# Minibinder designs against a bacterial Fis family transcriptional regulator

The starting design was a helical minibinder of 84 residues that sat with its third helix against a bacterial Fis family transcriptional regulator.

Target sequence: MPSSKREQARTDRRLVSALTHACETAKAEMPGFCWLTHEVDYAAFPASLQVVWVFDTLADKNAALARGLVERMIGLTVEALDDAQVSLSNPSAHVHVDCEELCLRENAGDWQQRIKRKYARRG

Starting design: SLSDSEYLFKYLYSFVKEYLEEKLKKGEKVTKKEVLELVKKLMKEQGAEAAYAPYYFSQVLNEIKKNSKSEKLKEMVKKILQQQ

In silico complex, binder last:
Amino acid sequence: MPSSKREQARTDRRLVSALTHACETAKAEMPGFCWLTHEVDYAAFPASLQVVWVFDTLADKNAALARGLVERMIGLTVEALDDAQVSLSNPSAHVHVDCEELCLRENAGDWQQRIKRKYARRG
Amino acid sequence: SLSDSEYLFKYLYSFVKEYLEEKLKKGEKVTKKEVLELVKKLMKEQGAEAAYAPYYFSQVLNEIKKNSKSEKLKEMVKKILQQQ
């Protein structure tokens, strides 16, 4: 567990780097996929780590779910976490799928608000 | 002390705000795509991964809207945030 601000920053950089690779892979494979981000509270790390995969439209998101692409997103997340030296006991519980259309509709495009309200948790 | 993300946010905020203020001064329209591309460019200059650019785009624009005393700038930002 990273115990200092400097160690937390190093861990976060490893996460960003590894998840960026996952994001680039998904952009090549998944129609309508746009970006991803992670949310973490280092006081409860690694259990607090959440990864949000964001599609453009609700239709794009629903098509991806119907094709079973959640399993691919989970697999890519696990590979990224391994590369970042992060271990989660139940990775599927930490992977979320969302879209820009819903954020615009429900949160006026405010992703910080949406992520904090829907996905941030200590474990 | 400032974390990497706090420093990056402040860097982006400063430059994006200046960009929007110049556009407002000139009476020019600004699209979501143009601002997102600016955010990506600025992040790359700081060695940050552009994959996270939409997160920072949202964060920066909402903070500019929150802090601005200019109703014209607030309205410009609202329109940008609501583009699809």

On that helix, Ala51 touched target Thr20 and Cys23, while Tyr52, Pro54 and Tyr55 lay along the target strand from Trp35 to His38. Binder Ser58, Gln59 and Asn62 met the target stretch from Gly109 to Gln112. Outside the helix, binder Glu49 rested on target Val16 and Thr20, and binder Asp4 formed a salt bridge with target Arg13.

All structures and effects described here were predicted by a structural model, and none was verified by experiment. Each design made swaps in the parent, meaning the best binder up to that point.

Design 1. Leucine 24 went to lysine, glutamate 49 to aspartate, tyrosine 55 to phenylalanine and serine 58 to asparagine. Leu24 had no stable contact, Glu49 touched target Val16 and Thr20, Tyr55 lay against target Trp35, Thr37, Gln112 and Ile115, and Ser58 hydrogen-bonded to the target backbone at Gly109 and Trp111. With these swaps in place, the binder was predicted to bind far more loosely than the parent. It could not be placed reliably. Disturbing the serine's hydrogen bonds may have mattered, but no swap was isolated.

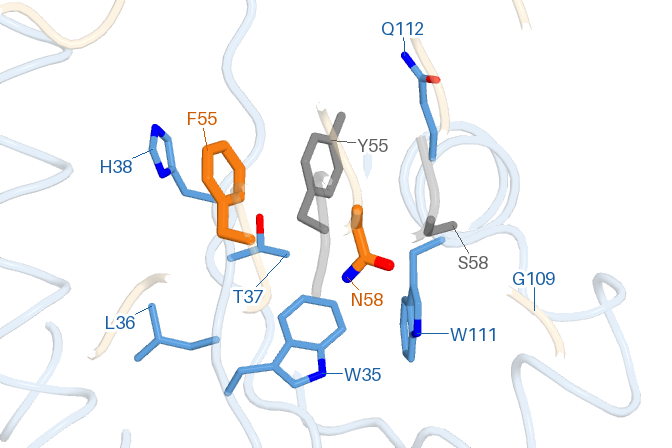
Tyrosine 55 to phenylalanine and serine 58 to asparagine, with old side chains gray, new ones orange, and target residues including Trp35, Gly109 and Trp111 blue. Dashes in these pictures mark polar contacts in a single prediction; the text follows the consensus of the predictions, so the two can differ.

Design 2. Glutamate 49 went to aspartate, alanine 51 to serine, serine 58 to histidine and glutamine 59 to glutamate. The first two had shared target Thr20, while Ser58 touched target Trp111 and Gln59 target Gln112. The variant was computed to be strongly affinity-lowering. The binder shifted, bringing Asp49 near the like charge of target Glu24, to which Ser51 hydrogen-bonded. His58 touched target Trp35 and Trp111 without the serine's backbone bonds, and Tyr55 lost its packing against target Gln112 and Ile115. Charge repulsion and the bulkier histidine probably both contributed.

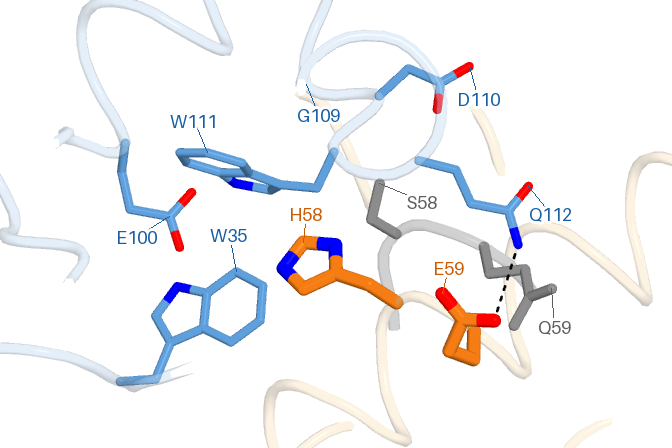
Serine 58 to histidine and glutamine 59 to glutamate, with target Trp35, Trp111 and Gln112.

Design 3. The swaps were tyrosine 52 to tryptophan, proline 54 to phenylalanine and glutamine 59 to arginine. Tyr52 had touched target Val16, Thr37 and His38, Pro54 target Trp35, and Gln59 target Gln112. The binder carrying them fell far short of the parent in predicted binding. No dependable pose emerged, perhaps because three larger side chains crowded the contact face.

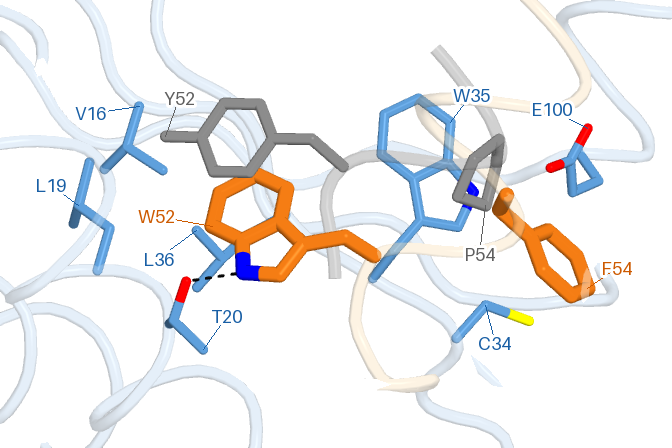
Tyrosine 52 to tryptophan and proline 54 to phenylalanine, with target Val16, Leu19 and Trp35.

Design 4. Lysine 32 went to arginine, glutamate 49 to leucine, tyrosine 55 to glutamine and leucine 81 to asparagine. Lys32 had grazed target Glu100, and Leu81 target Leu104, Ala108 and Gly109. Glu49 had rested on target Val16 and Thr20, and Tyr55 between target Trp35 and Gln112. For this variant, the modelled interface bound far worse. Its contacts were uncertain, though removing the aromatic ring at 55 was a plausible cause.

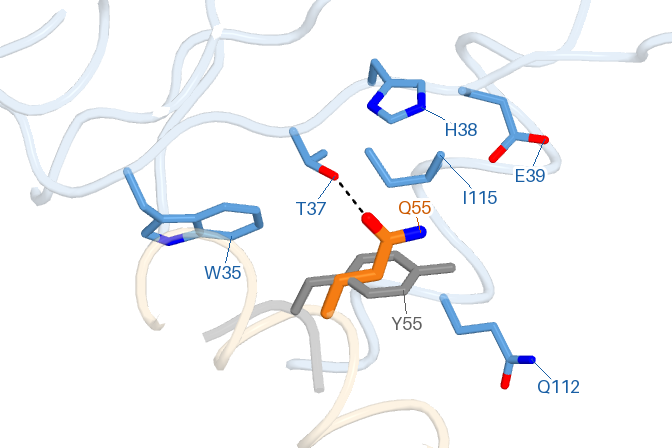
Tyrosine 55 to glutamine, with target Trp35, Thr37, Gln112 and Ile115.

Design 5. The only swap was tyrosine 52 to serine. The tyrosine had lain against target Val16, Thr37 and His38 and hydrogen-bonded to the histidine. The variant lost much of its predicted affinity and had no trustworthy pose. Serine kept a hydroxyl, but was probably too short to reach the same partner or fill the ring's space.

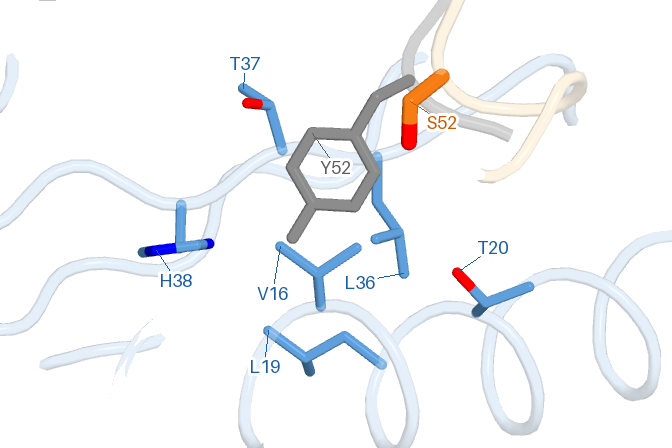
Tyrosine 52 to serine, overlaid on the parent's pose, with target Val16, Thr37 and His38.

Design 6. The swap was tyrosine 52 to isoleucine, at the same site between target Val16 and His38. With the binder modified this way, its predicted affinity fell steeply. Again its placement was unresolved. Hydrophobicity alone seemed insufficient, since this branched side chain offered neither a flat ring nor a hydrogen bond.

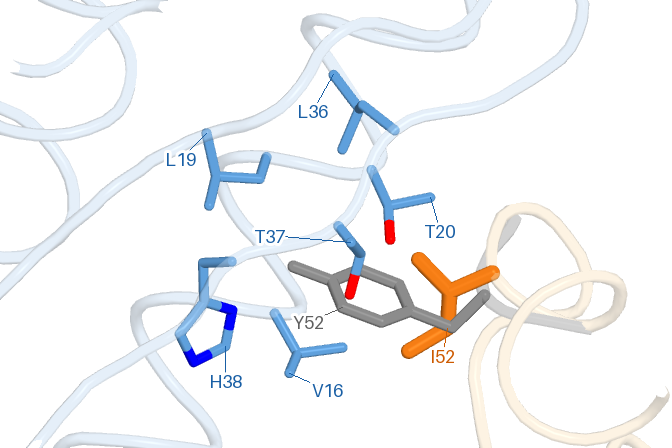
Tyrosine 52 to isoleucine, overlaid on the parent's pose, with target Val16, Thr37 and His38.

Design 7. Tyrosine 55 went to leucine. The tyrosine had touched target Trp35, Thr37, Gln112 and Ile115, with a backbone hydrogen bond to Gln112. Once leucine was in place, the binder was expected to bind more loosely. Leu55 touched only target Trp35 and Trp111, suggesting that it suited the nonpolar surroundings but could not span the site as a ring did.

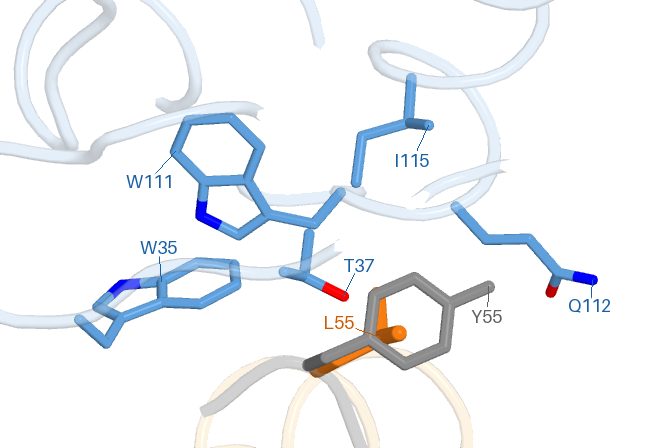
Tyrosine 55 to leucine, with target Trp35, Thr37, Trp111 and Gln112.

Design 8. Lysine 32 went to valine, glutamate 49 to arginine, alanine 51 to glycine and leucine 81 to lysine. Lys32 and Leu81 had only brushed the target, whereas Glu49 touched its Val16 and Thr20, and Ala51 its Thr20 and Cys23. The combination was predicted to be sharply affinity-lowering. There was no reliable pose to explain this. Glycine at 51 removed a contacting methyl group and may have loosened the helix, but the other swaps could also have been responsible.

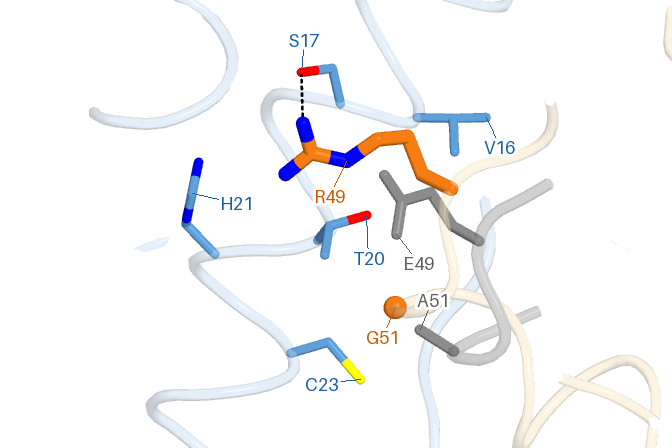
Glutamate 49 to arginine and alanine 51 to glycine, with target Val16, Thr20 and Cys23.

Design 9. The swap was glutamine 82 to methionine, in the fourth helix, where the glutamine had just reached target Leu104. The binder carrying it outperformed the parent in predicted binding and became the new parent. Met82 settled against target Leu104 and Ala108. Its flexible, nonpolar side chain probably suited this small hydrophobic patch better than a polar amide.

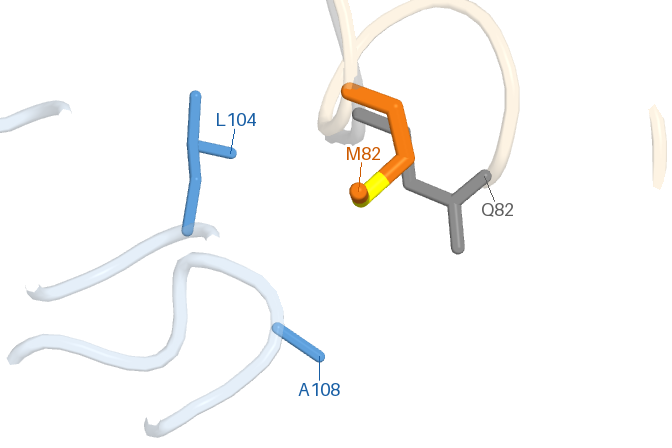
Glutamine 82 to methionine, with target Leu104 and Ala108.

Design 10. Proline 54 went to tyrosine, glutamine 59 to glutamate and glutamine 83 to tyrosine. Pro54 had touched target Trp35 and Gln59 target Gln112, while Gln83 skimmed target Leu104. For this variant, the interface was computed to bind far worse, with no credible pose. As in design 3, a large ring at 54 may have fitted poorly, although both designs also put a charge at 59.

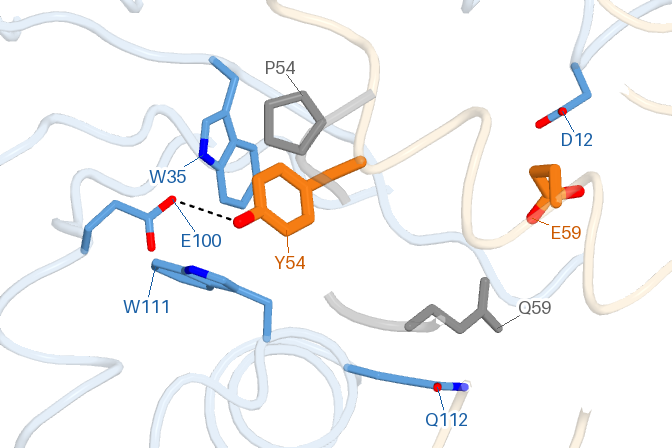
Proline 54 to tyrosine and glutamine 59 to glutamate, with target Trp35, Trp111 and Gln112.

Design 11. Tyrosine 55 went to phenylalanine alone, removing the hydroxyl from the ring that touched target Trp35, Thr37, Gln112 and Ile115. The variant roughly kept its predicted affinity, and the parent stayed. Phe55 met target Trp35, Trp111, Gln112 and Ile115, while the backbone hydrogen bonds from binder positions 55 and 59 to Gln112 disappeared. The ring apparently mattered more than its hydroxyl.

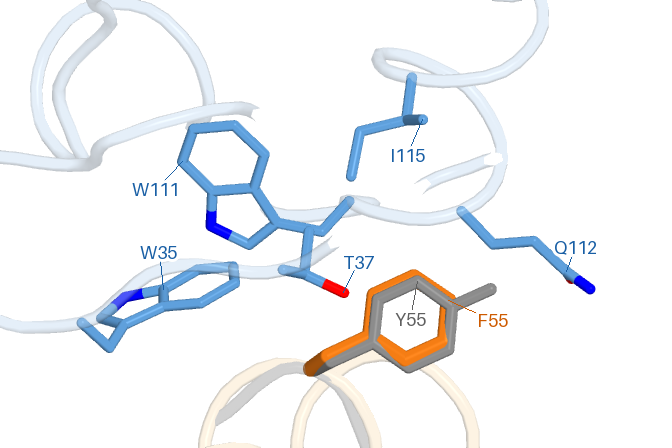
Tyrosine 55 to phenylalanine, with target Trp35, Trp111, Gln112 and Ile115.

Design 12. Serine 14 went to lysine, alanine 48 to glycine, alanine 50 to leucine and tyrosine 55 to phenylalanine. Only Tyr55, between the target strand and target Gln112 and Ile115, had made lasting contact. Through these swaps the predicted affinity rose, and all four were carried forward. Phe55 touched target Trp35, Thr37, Trp111, Gln112 and Ile115, and the others still made no stable contact. Since phenylalanine alone had been neutral, the contacts did not readily explain the gain.

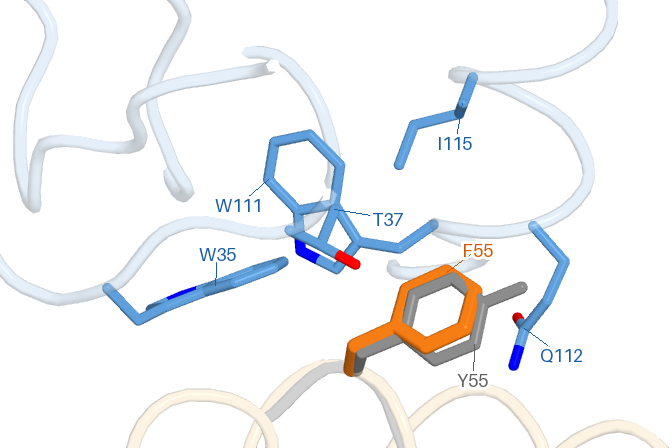
Tyrosine 55 to phenylalanine, with target Trp35, Thr37, Trp111, Gln112 and Ile115.

Design 13. Glutamate 49 went to lysine, proline 54 to isoleucine and leucine 81 to phenylalanine. Glu49 had touched target Val16 and Thr20, Pro54 target Trp35, and Leu81 had brushed the target around Ala108. With the swaps made, the binder was predicted to bind about as before, and none was kept. Lys49 retained the same partners, Ile54 added target Trp111, and Phe81 lay on target Gly109 and Asp110. However, Phe55 left target Trp35, and Ser58 traded its bonds for one to the backbone of target Gln112. Gains and losses may have cancelled.

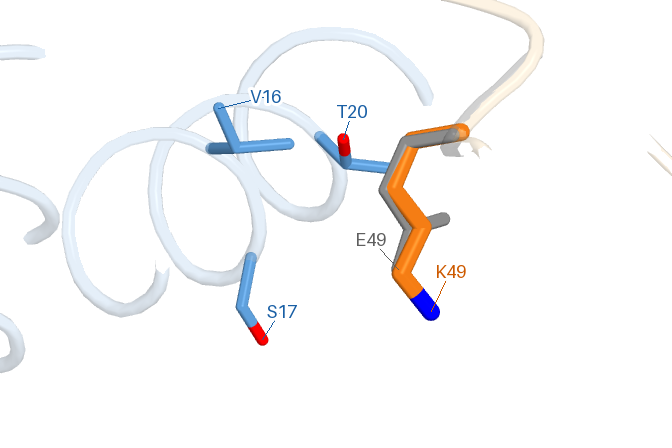
Glutamate 49 to lysine, with target Val16, Ser17 and Thr20.

Design 14. Glutamate 49 went to glutamine, in the binder loop that rested on target Val16 and Thr20. The swap was modelled as affinity-preserving, and the parent stayed. Gln49 touched the same residues, suggesting that the negative charge contributed little.

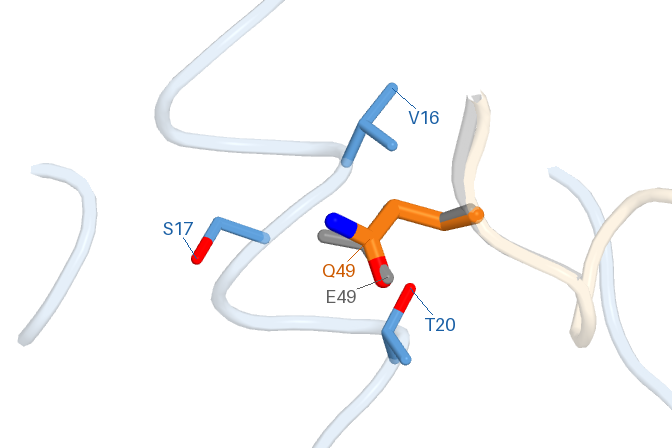
Glutamate 49 to glutamine, with target Val16, Ser17 and Thr20.

Design 15. Lysine 17 went to phenylalanine, glutamate 49 to glycine and glutamine 59 to methionine. Lys17 had no regular partner on the target, Glu49 touched target Val16 and Thr20, and Gln59 target Gln112. This binder surpassed the parent in predicted binding and replaced it. Phe17 made no lasting contact, Gly49 only grazed its former partners, Met59 stayed against target Gln112, and Phe55 lost target Ile115. Methionine may have packed more favorably, or glycine eased the loop, but the contacts showed no clear cause.

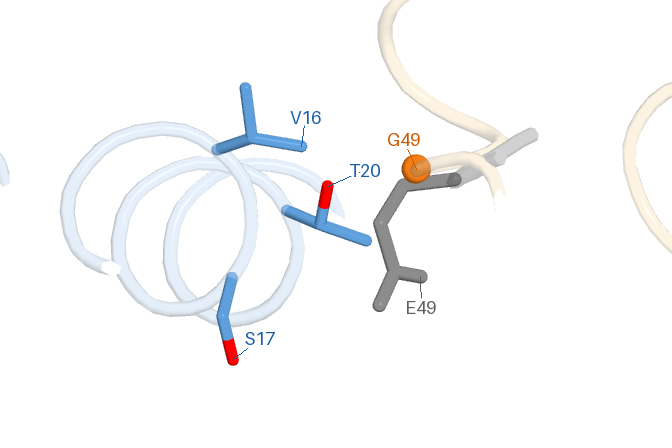
Glutamate 49 to glycine, with target Val16, Ser17 and Thr20.

Design 16. Leucine 50 went to phenylalanine, methionine 59 to serine, leucine 81 to glutamate and methionine 82 to glutamate. The leucines had made glancing contacts, while Met59 lay on target Gln112 and Met82 on target Leu104 and Ala108. For this variant, the predicted interface bound far worse. Ser59 scarcely reached target Gln112, Glu81 only brushed target Leu104, Glu82 had no stable contact, and Phe55 lost target Thr37. Shortening 59 and placing charges beside a hydrophobic patch probably both cost packing.

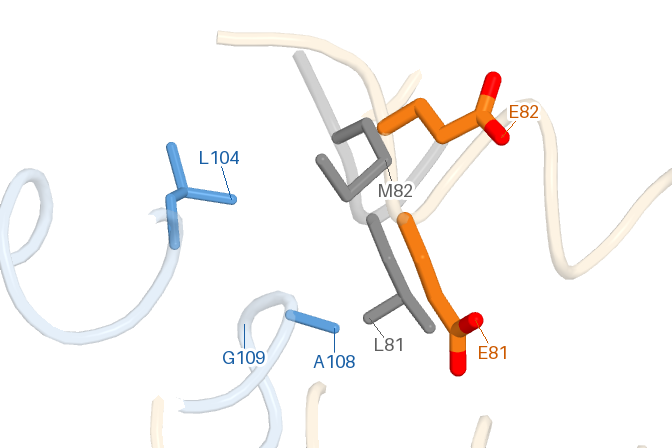
Leucine 81 to glutamate and methionine 82 to glutamate, with target Leu104, Ala108 and Gly109.

Design 17. Aspartate 4 went to glutamate, leucine 50 to lysine and asparagine 62 to glutamine. Asp4 had paired with target Arg13, Leu50 skimmed target Thr20, and Asn62 touched target Asp110. The variant kept about the same computed affinity and was not carried forward. Glu4 preserved the salt bridge, Lys50 remained peripheral, and Gln62 added a hydrogen bond to the backbone of target Ala108. These edge positions seemed to tolerate longer side chains.

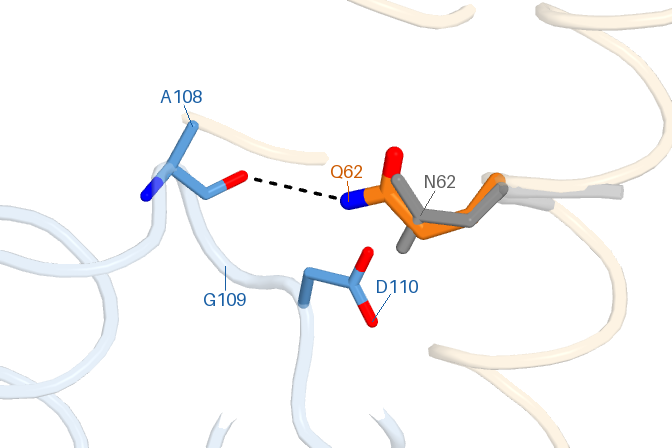
Asparagine 62 to glutamine, with target Ala108, Gly109 and Asp110.

Design 18. Tyrosine 52 went to phenylalanine. The tyrosine had touched target Val16, Leu36, Thr37 and His38, hydrogen-bonding to the last. With this modification the predicted affinity fell, and the parent stayed. Phe52 kept most of the packing, exchanging target Leu36 for Leu19, but lost the hydrogen bond. Unlike at position 55, the hydroxyl here appeared to matter.

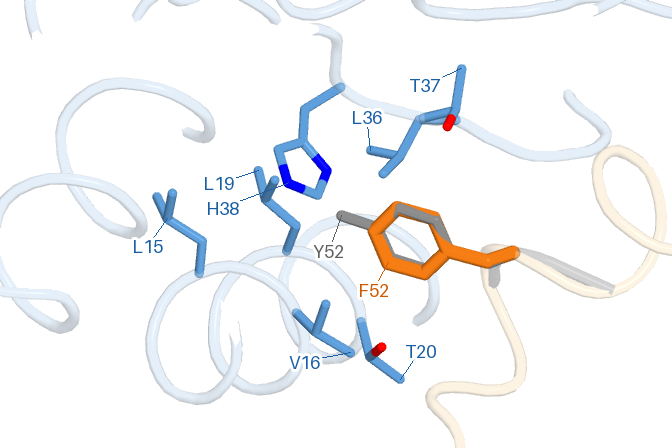
Tyrosine 52 to phenylalanine, with target Val16, Leu19, Leu36, Thr37 and His38.

The best overall was design 15, predicted to bind far better than the start. It carried Lys14, Phe17, Gly48, Gly49, Leu50, Phe55, Met59 and Met82.

Final design: SLSDSEYLFKYLYKFVFEYLEEKLKKGEKVTKKEVLELVKKLMKEQGGGLAYAPFYFSMVLNEIKKNSKSEKLKEMVKKILMQQ

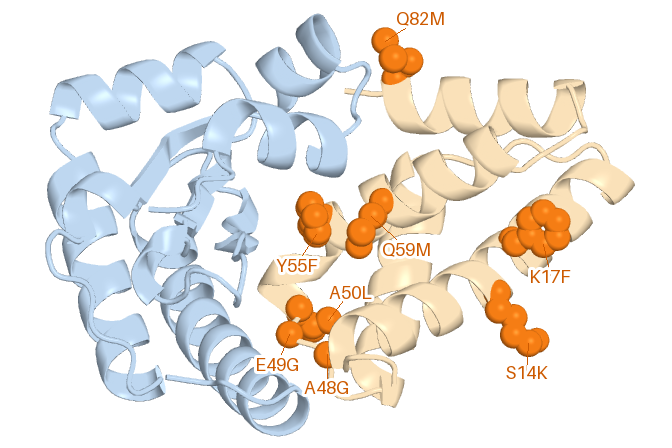
The whole final complex, with the target pale blue, the binder pale orange and side chains that differ from the start as orange spheres.

For this target, the predictions favored two aromatic anchors on the binder's third helix. Position 52 did best as tyrosine, lying between target Val16 and the strand and hydrogen-bonding to target His38. Position 55 accepted tyrosine or phenylalanine against target Trp35 and Gln112. Methionine at 82, covering target Leu104 and Ala108, gave the only gain traced to a single swap. The favored designs also kept small residues at 51 and 54, serine at 58 for bonding to the target backbone, glutamine or methionine at 59, an amide at 62 and an acid at 4 opposite target Arg13, while position 49 tolerated varied side chains.

The predictions disfavored removing either anchor ring or the hydroxyl at 52. Less certainly, because these swaps came in groups, they also disfavored aromatic rings at 54, larger residues at 58, charges at 59 and acids at 81 and 82.